A binder for this site has to cover two kinds of surface: β-strands where greasy side chains lie among polar ones, and a neighbouring helix and tail rich in hydrophobic residues. Burying the greasy parts is favorable, but any polar group buried with them needs a new partner to replace water. The target is an ACT domain-containing protein from Peptoniphilus, possibly one domain of it, and the binder is a nanobody. All structures and binding outcomes here come from computer prediction, not experiment.

Target sequence: MKAVINIVGKDKVGIVHKSTGLLVKYGINIVDINQTIIDGYFNMIMIVDISKMSGSFDDLIHDYGKLEREIEVKIKVMHEDIFNAMHII

Starting nanobody: QVQLVESGGGLVQAGGSLRLSCAASGIPFSLVPMAWYRQDPGKQRALVARILLDVLIKYDDSVKGRFTISRDNAKNTVHLQMNSLKPEDTAVYYCNAFDLQYGVNYWGQGTQVTVSS

Predicted complex (target, then binder):
């Protein structure tokens, strides 16, 4: 059971550390990760394994919402089931 | 400006193979979901295959085991290898990129695949 986390915003120190720190809090392993910086904008995508996470997925979403506001980036968190259901436009 | 350009379509006999390619520009290609959709006349576009980071891959049940989606980040291209083609696979095939942040789809112009019996 996986989730997709996408983070986009002006590049600044600590984005990776703070975003992955939330995963550690819930015992979530990263399955794959990629990032790039284009024109000073940071863009990162993570695929994470939530099968054995502590706490709830809603708690994770809430914490990323707080982080989004704290460091002024845009964060989208998506459960694998929602991602797989996007076969209909 | 996002551009998606499909190629590789054409006419093939049943049991044959085709390889579709889609060249992408104007997007952070390695970081977005890429997909192939098909459209039959008078119907909505339907997902054929989608790929993200080579680890989230989804196929429509009708193509599993026959079609393979892949991508080449060095060339910003996504491919659909279509094997064991059937007349039912005849459709216009569209390349798709999805913007996860805004929920926006980008589409190519489409490439016709025709499978004769």
């Amino acid at each position: 059971m996986k989730a997709v986390i996408n983070i986009v915003g002006k590049d600044k120190v600590g984005i990776v550390h703070k975003s992955t720190g939330l995963l550690v809090k819930y015992g979530i392993n990263i399955v794959d990760i990629n990032q790039t910086i284009i024109d000073g904008y940071f863009n990162m995508i993570m695929i994470v394994d939530i099968s054995k996470m502590s706490g709830s997925f809603d708690d994770l979403i809430h914490d990323y919402g707080k982080l989004e506001r704290e460091i002024e980036v845009k964060i989208k968190v998506m459960h694998e089931d929602i991602f797989n259901a996007m076969h209909i436009i | 400006q996002v551009q998606l350009v499909e190629s590789g379509g054409g006419l093939v006999q049943a049991g044959g193979s085709l390889r579709l390619s889609c060249a992408a520009s104007g997007i952070p290609f390695s970081l977005v979901p890429m997909a192939w959709y098909r459209q039959d006349p008078g119907k909505q576009r339907a997902l054929v295959a989608r790929i993200l980071l080579d680890v989230l891959i989804k196929y429509d049940d009708s193509v599993k085991g026959r079609f393979t989606i892949s991508r080449d980040n060095a060339k910003n291209t996504v491919h659909l290898q279509m094997n064991s083609l059937k007349p039912e696979d005849t459709a216009v095939y569209y390349c798709n990129a999805f913007d996860l942040q805004y929920g926006v789809n980008y589409w190519g112009q489409g490439t016709q695949v025709t499978v004769s019996s």

Numbering runs sequentially along each chain, not by an antibody scheme. Swaps are always in the binder, and each design is built from and compared with the best so far, called the reference.

What do F98W and Q101Y, both in CDR3, do to the starting design?

Prediction: The pair ranks worse. In the reference, Phe98 rests against target Met86, while Gln101 hydrogen-bonds to target Asn6 and the Lys74 backbone. The larger rings may fit poorly, but the model finds no reliable pose to show how.

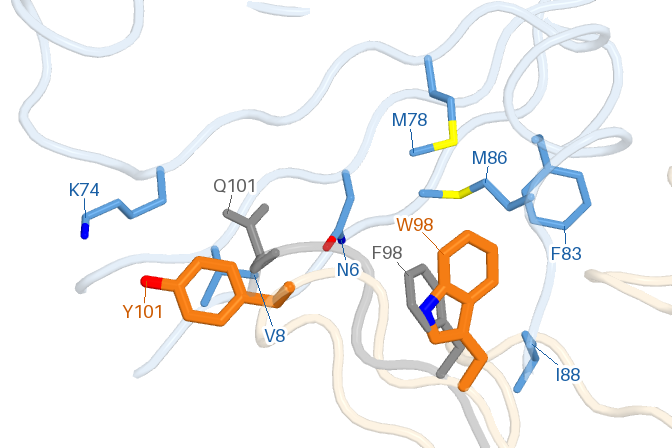
Q101Y and F98W near target Asn6, Lys74 and Met86, with old side chains gray, new ones orange and target residues blue. Dashes in these pictures mark polar contacts in a single prediction; some don't hold up in repeat predictions, and the text doesn't count them.

How does the binder respond to L31I, L53V and L100F, one swap in each CDR?

Prediction: This design underperforms in silico, and its placement is uncertain. Originally, Leu31 lies across target Asn34 to Thr36, Leu53 meets target Ile45 and Ile47, and Leu100 meets target Asn6 and Met78. All three replacements are hydrophobic, so shape may matter as well as greasiness.

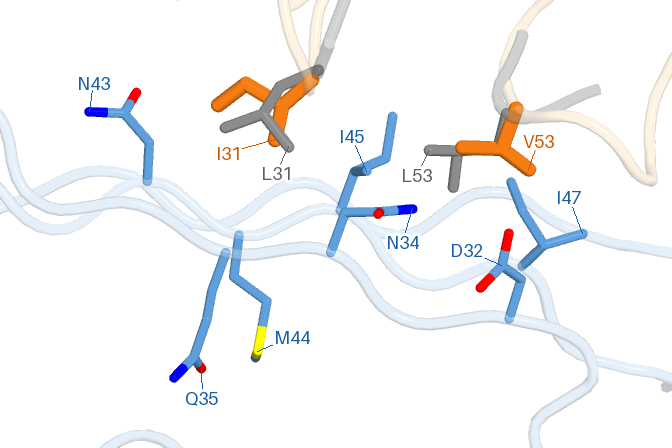
L31I and L53V beside target Asp32, Asn34, Ile45 and Ile47.

What follows from S30D in CDR1 with L52A and L56I in CDR2?

Prediction: The set is predicted to be neutral, but the binder sits differently. Ser30's hydrogen bond to target Asn34 gives way to a salt bridge between Asp30 and target Lys76. Positions 52 and 56 leave target Ile47 and Phe83: Ala52 meets target Val8, and Ile56 grazes target Tyr41. The start remains the reference.

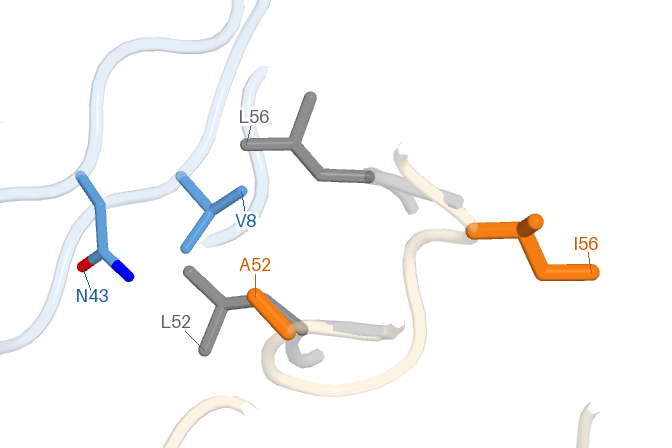
L52A and L56I near target Val8 and Asn43, with the old binder laid onto the new pose.

What about S30K in CDR1 and D54T in CDR2?

Prediction: Together they are predicted to strengthen binding. Lys30 lies along target Asn34, Ser30's former hydrogen-bond partner, and bonds to the target's Gln35 backbone. Asp54 had no steady contact, whereas Thr54 hydrogen-bonds to target Asp32 through both backbone and side chain. Replacing an acid with a hydroxyl near another acid plausibly helps, though neither swap is tested alone. Both enter the reference.

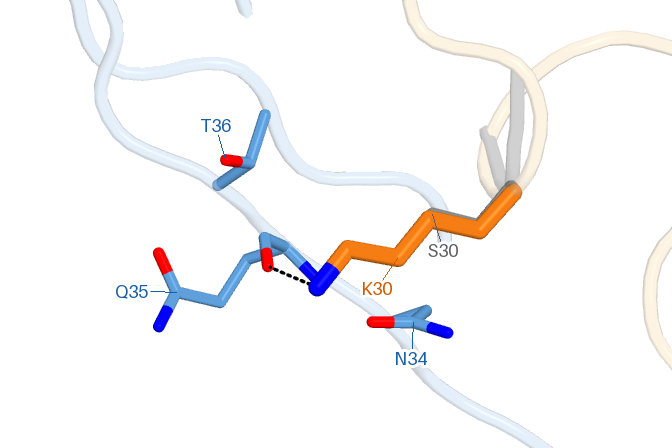
S30K beside target Asn34, Gln35 and Thr36.

How do L31D and T54Q fare?

Prediction: They rank far worse. Asp31 hydrogen-bonds to target Asn34 and Thr36 but gives up leucine's contacts with target Gln35 and Ile45. Gln54 only brushes target Asp32, losing threonine's bonds. The new bonds may not repay those losses and the cost of burying a charge.

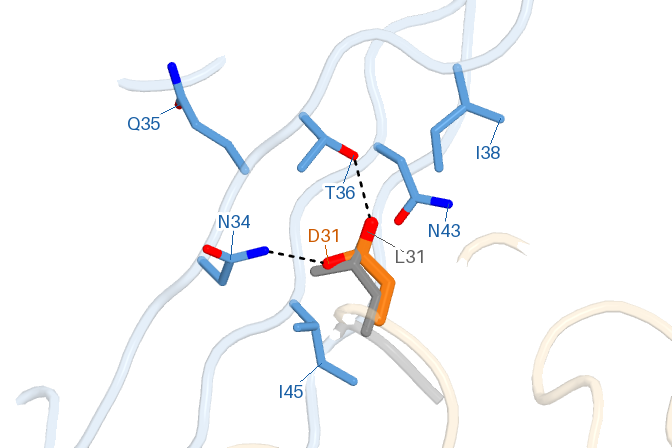
L31D among target Asn34, Thr36, Asn43 and Ile45.

What comes of K30R, L52F and V55I?

Prediction: The trio is predicted to be strongly deleterious, with no trustworthy pose. In the reference, Lys30 bonds to the target's Gln35 backbone, Leu52 nestles among target Val4, Ile45, Ile47 and Phe83, and Val55 meets target Val31, Asp32 and Ile47. Every swap adds bulk, so crowding is a possible cause.

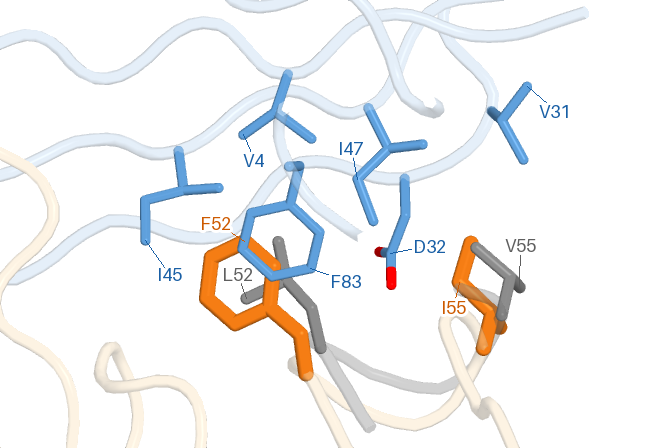
L52F and V55I near target Val4, Val31, Ile47 and Phe83.

Where does T54S, combined with L100F and G103K in CDR3, leave the design?

Prediction: It ranks worse. Ser54 keeps threonine's bonds to target Asp32, and Lys103, like glycine, has no steady partner. Phe100 leaves target Asn6 and reaches target Val4 and Phe83. That is the clearest contact change at the swapped positions, but it need not be the cause.

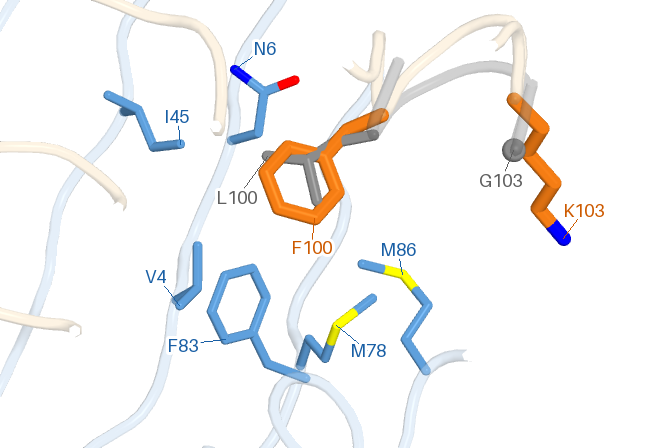
L100F and G103K with target Val4, Asn6, Met78 and Phe83.

What is the effect of T54L, K58Y and Q101D?

Prediction: They are predicted to weaken binding greatly. No dependable pose emerges, so any explanation is tentative. Leucine lacks the hydroxyl that Thr54 offers target Asp32, tyrosine replaces the Lys58 lying against target Asn84, and aspartate puts a charge where Gln101 meets target Asn6 and Val8.

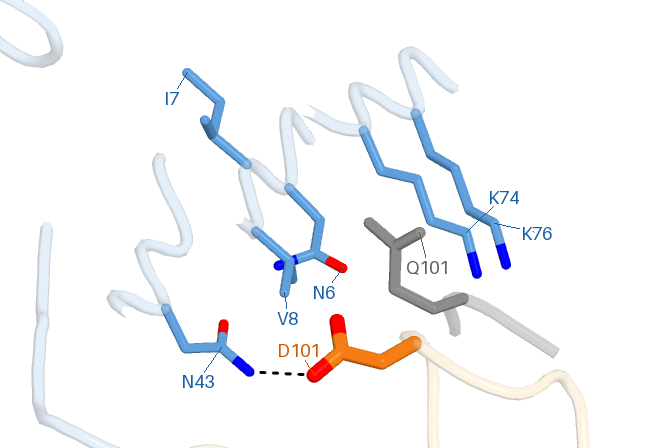
Q101D near target Asn6, Val8 and Lys76.

How do P28I in CDR1 and L53W in CDR2 compare with the reference?

Prediction: They underperform badly in silico, leaving the pose unresolved. Pro28 only skims target Ile38 and Asn43, whereas Leu53 fits against target Asp32, Ile33, Ile45 and Ile47. Tryptophan may be too large there, and losing proline could also loosen CDR1.

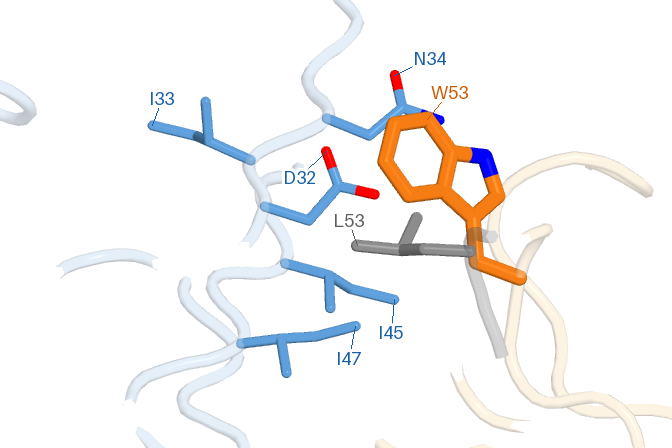
L53W beside target Asp32, Ile33, Ile45 and Ile47.

What happens with P33A in CDR1 and Q101S in CDR3?

Prediction: This design outperforms the reference in silico and replaces it. Ala33 retains little of proline's contact with target Phe83. Gln101 bonded to target Asn6 and touched Val8; Ser101 bonds to target Asn6 and Asn43, and uses its backbone to bond to target Asn6 and Lys76. Leu100's backbone also gains a bond to target Lys76. The shorter side chain probably lets CDR3 settle closer to the strands, although Ala33 may contribute.

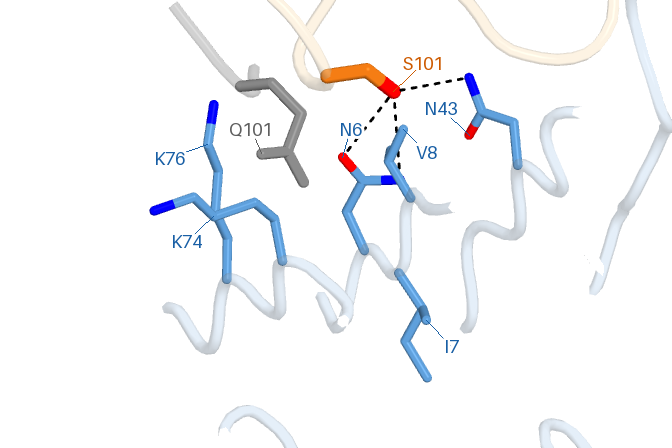
Q101S among target Asn6, Asn43 and Lys76.

And L31T in CDR1 with N96S in CDR3?

Prediction: The pair is predicted to be deleterious. Thr31 keeps target Asn34 and Ile45 and gains Gln35, but loses leucine's contacts with target Thr36 and Asn43. Neither residue at 96 steadily touches the target. Threonine's shorter reach is a plausible cause, though an indirect effect of Ser96 remains possible.

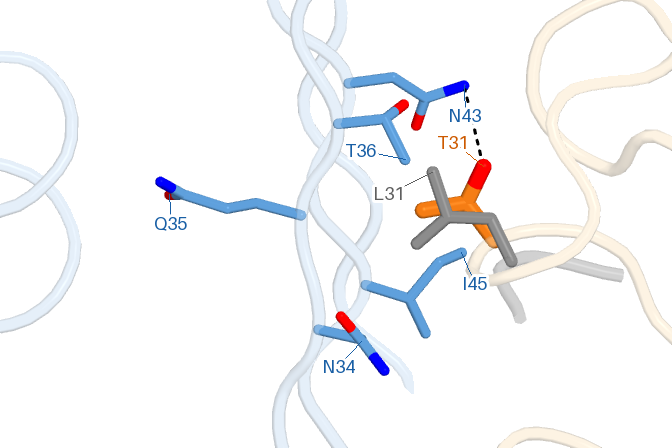
L31T beside target Asn34, Gln35, Thr36 and Asn43.

How does CDR3 take F98I, L100F and G103K?

Prediction: The design ranks worse. Ile98 meets target Met86 and Ile88, where Phe98 had no steady contact in this reference. Phe100 keeps the backbone bond to target Lys76 but trades target Asn6 for Met86, and Lys103 loses glycine's faint touch on that lysine. The contacts do not clearly explain the drop, though Phe100 again leaves target Asn6.

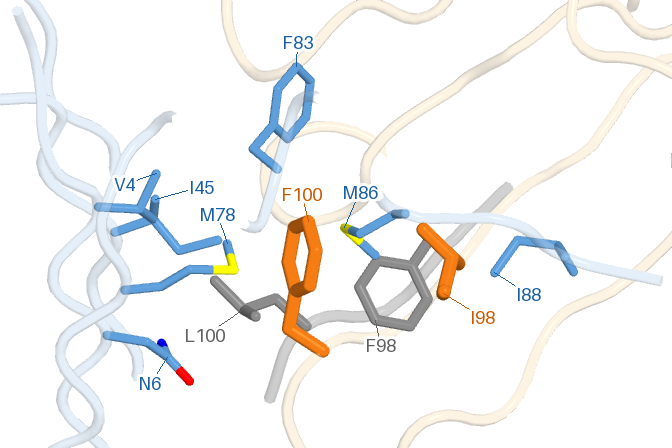
L100F and F98I near target Asn6, Met78, Met86 and Ile88.

What results from V32A, I57T and N105I, spread over the three CDRs?

Prediction: The combination is predicted to be beneficial, and all three join the reference. Positions 32 and 57 have no steady target contact before or after. Asn105 had none either, but Ile105 lies against Ile88 and Ile89 in the target's tail, while binder Tyr37 and Phe98 also engage target Ile88. Covering this greasy tail is the likeliest explanation, though the swap is not isolated.

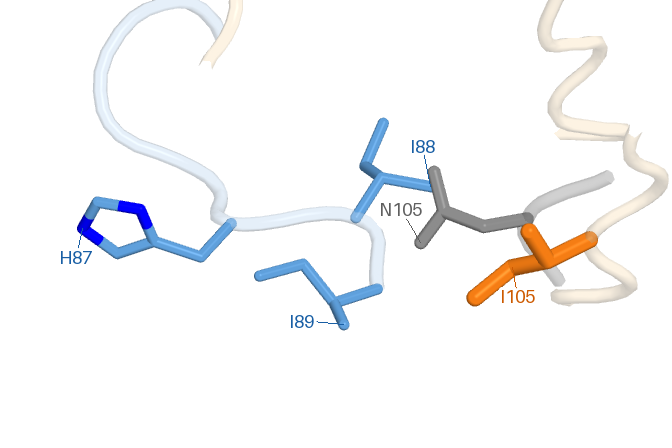
N105I beside target His87, Ile88 and Ile89.

What do L53G and L56F do in CDR2?

Prediction: They are predicted to weaken binding. Phe56 adds target Val4 and Glu80 to leucine's partners, Ile47 and Phe83. Gly53, however, loses target Ile33 and Ile45 and scarcely reaches Asp32 or Ile47, and binder Val55 loses its contacts too. Removing Leu53's side chain may unseat this part of the loop.

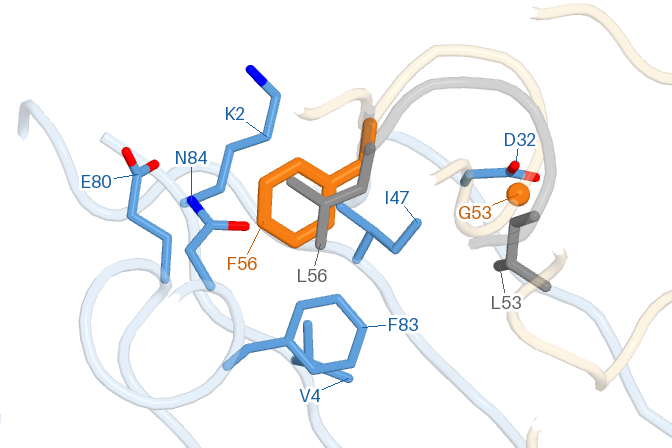
L56F and L53G near target Val4, Asp32, Ile47 and Phe83.

What is the outcome of K30Y, A33M and V55R?

Prediction: The design ranks far worse, and the model cannot place it with confidence. Tyrosine lacks the amine of Lys30, which bonds to the target's Gln35 backbone, and methionine enlarges a residue that only grazes target Phe83. Arginine offers a charge to target Asp32, but may suit Val55's other partners, target Val31 and Ile47, poorly.

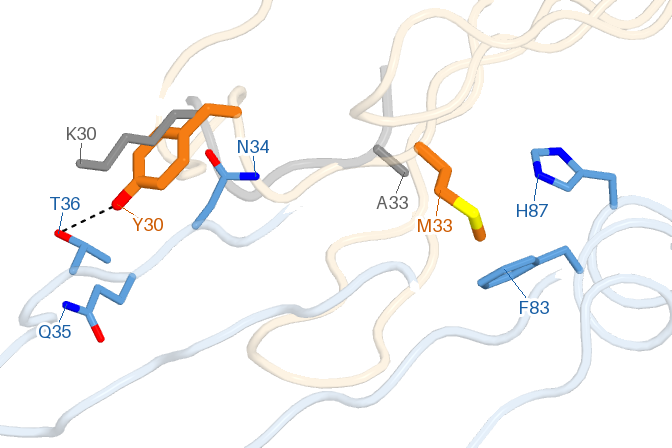
K30Y and A33M near target Asn34, Gln35 and Phe83.

How do L31I, V55F and N96S perform?

Prediction: They underperform by a wide margin in silico. Ile31 keeps all of leucine's partners, and Ser96 loses only a faint contact with target Ile88. Phe55 still meets target Val31 and Asp32 but loses Ile47, while binder Tyr102 loses target Val8. The ring may fit poorly at 55, but these modest changes do not fully explain so large a drop.

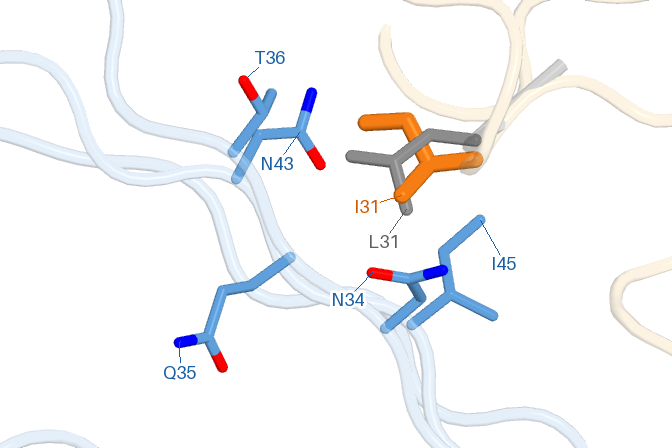
L31I among target Asn34, Gln35, Thr36, Asn43 and Ile45.

What changes with K58A in CDR2 and I105D in CDR3?

Prediction: These swaps are predicted to be deleterious. Ala58 hardly reaches target Asn84, which lysine lay against. Asp105 hydrogen-bonds to target His87 but abandons target Ile88 and Ile89. This fits the idea that the tail favors a hydrophobic partner, although losing Lys58 may also cost something.

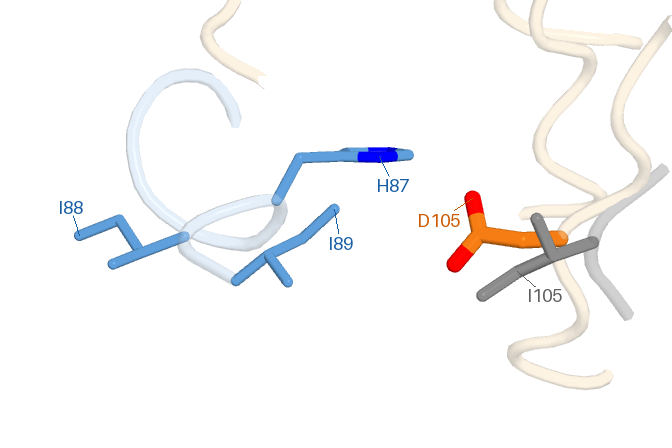
I105D beside target His87, Ile88 and Ile89.

What do L52P and L56W make of CDR2?

Prediction: The pair is predicted to weaken binding sharply. Pro52 keeps target Phe83 but loses Val4 and Ile45. Trp56 adds target Lys2 and Glu80 to leucine's contacts, yet binder Val55 loses target Ile47, and binder Tyr37 and Arg50 lose their bonds to the tail's backbone. Proline's constraint or tryptophan's bulk may displace the loop.

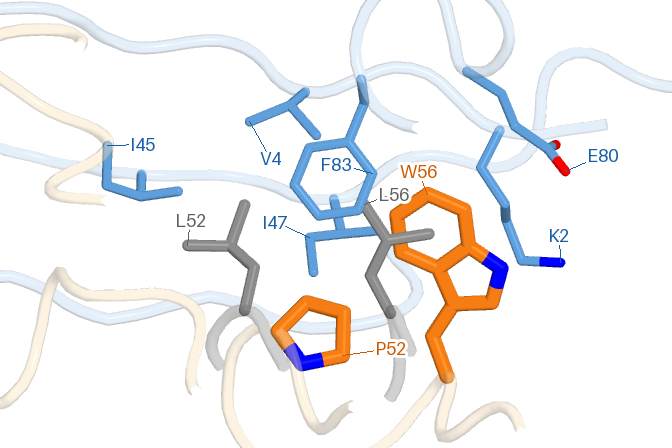
L56W and L52P near target Val4, Ile45, Glu80 and Phe83.

The best design overall carries S30K, V32A, P33A, D54T, I57T, Q101S and N105I. It ranks far better than the start, and its predicted interface is confident.

Final nanobody: QVQLVESGGGLVQAGGSLRLSCAASGIPFKLAAMAWYRQDPGKQRALVARILLTVLTKYDDSVKGRFTISRDNAKNTVHLQMNSLKPEDTAVYYCNAFDLSYGVIYWGQGTQVTVSS

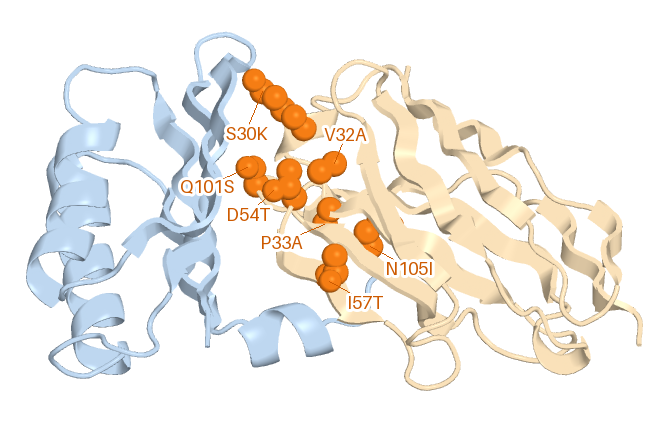
The whole final complex, with the target pale blue, the binder pale orange and side chains that differ from the start as orange spheres.

So what does this target want from a binder? Since swaps always come in groups, each preference is an inference. The predictions favor medium-sized aliphatic side chains over the hydrophobic face formed by target Val4, Ile45, Ile47, Met78 and Phe83, supplied by binder Leu52, Leu53, Val55, Leu56 and Leu100, with Leu31 bridging target Ile45 and the polar stretch from Asn34 to Thr36. They also favor hydrophobic cover for the target's Met86, Ile88 and Ile89, from binder Phe98, Ile105 and Trp107, while binder Tyr37 and Arg50 bond to that tail's backbone.

At the polar spots, the predictions favor small hydroxyl residues: binder Thr54 for target Asp32, and binder Ser101 for target Asn6 and Asn43, with the CDR3 backbone bonding to target Lys76. Binder Lys30 suits the target's Gln35 backbone. They disfavor designs that put aromatic rings in place of the binder's aliphatic contacts, aspartate at 31, 101 or 105, glycine at 53 or proline at 52. Extra contacts from a bigger or charged side chain do not by themselves make a better-ranked design.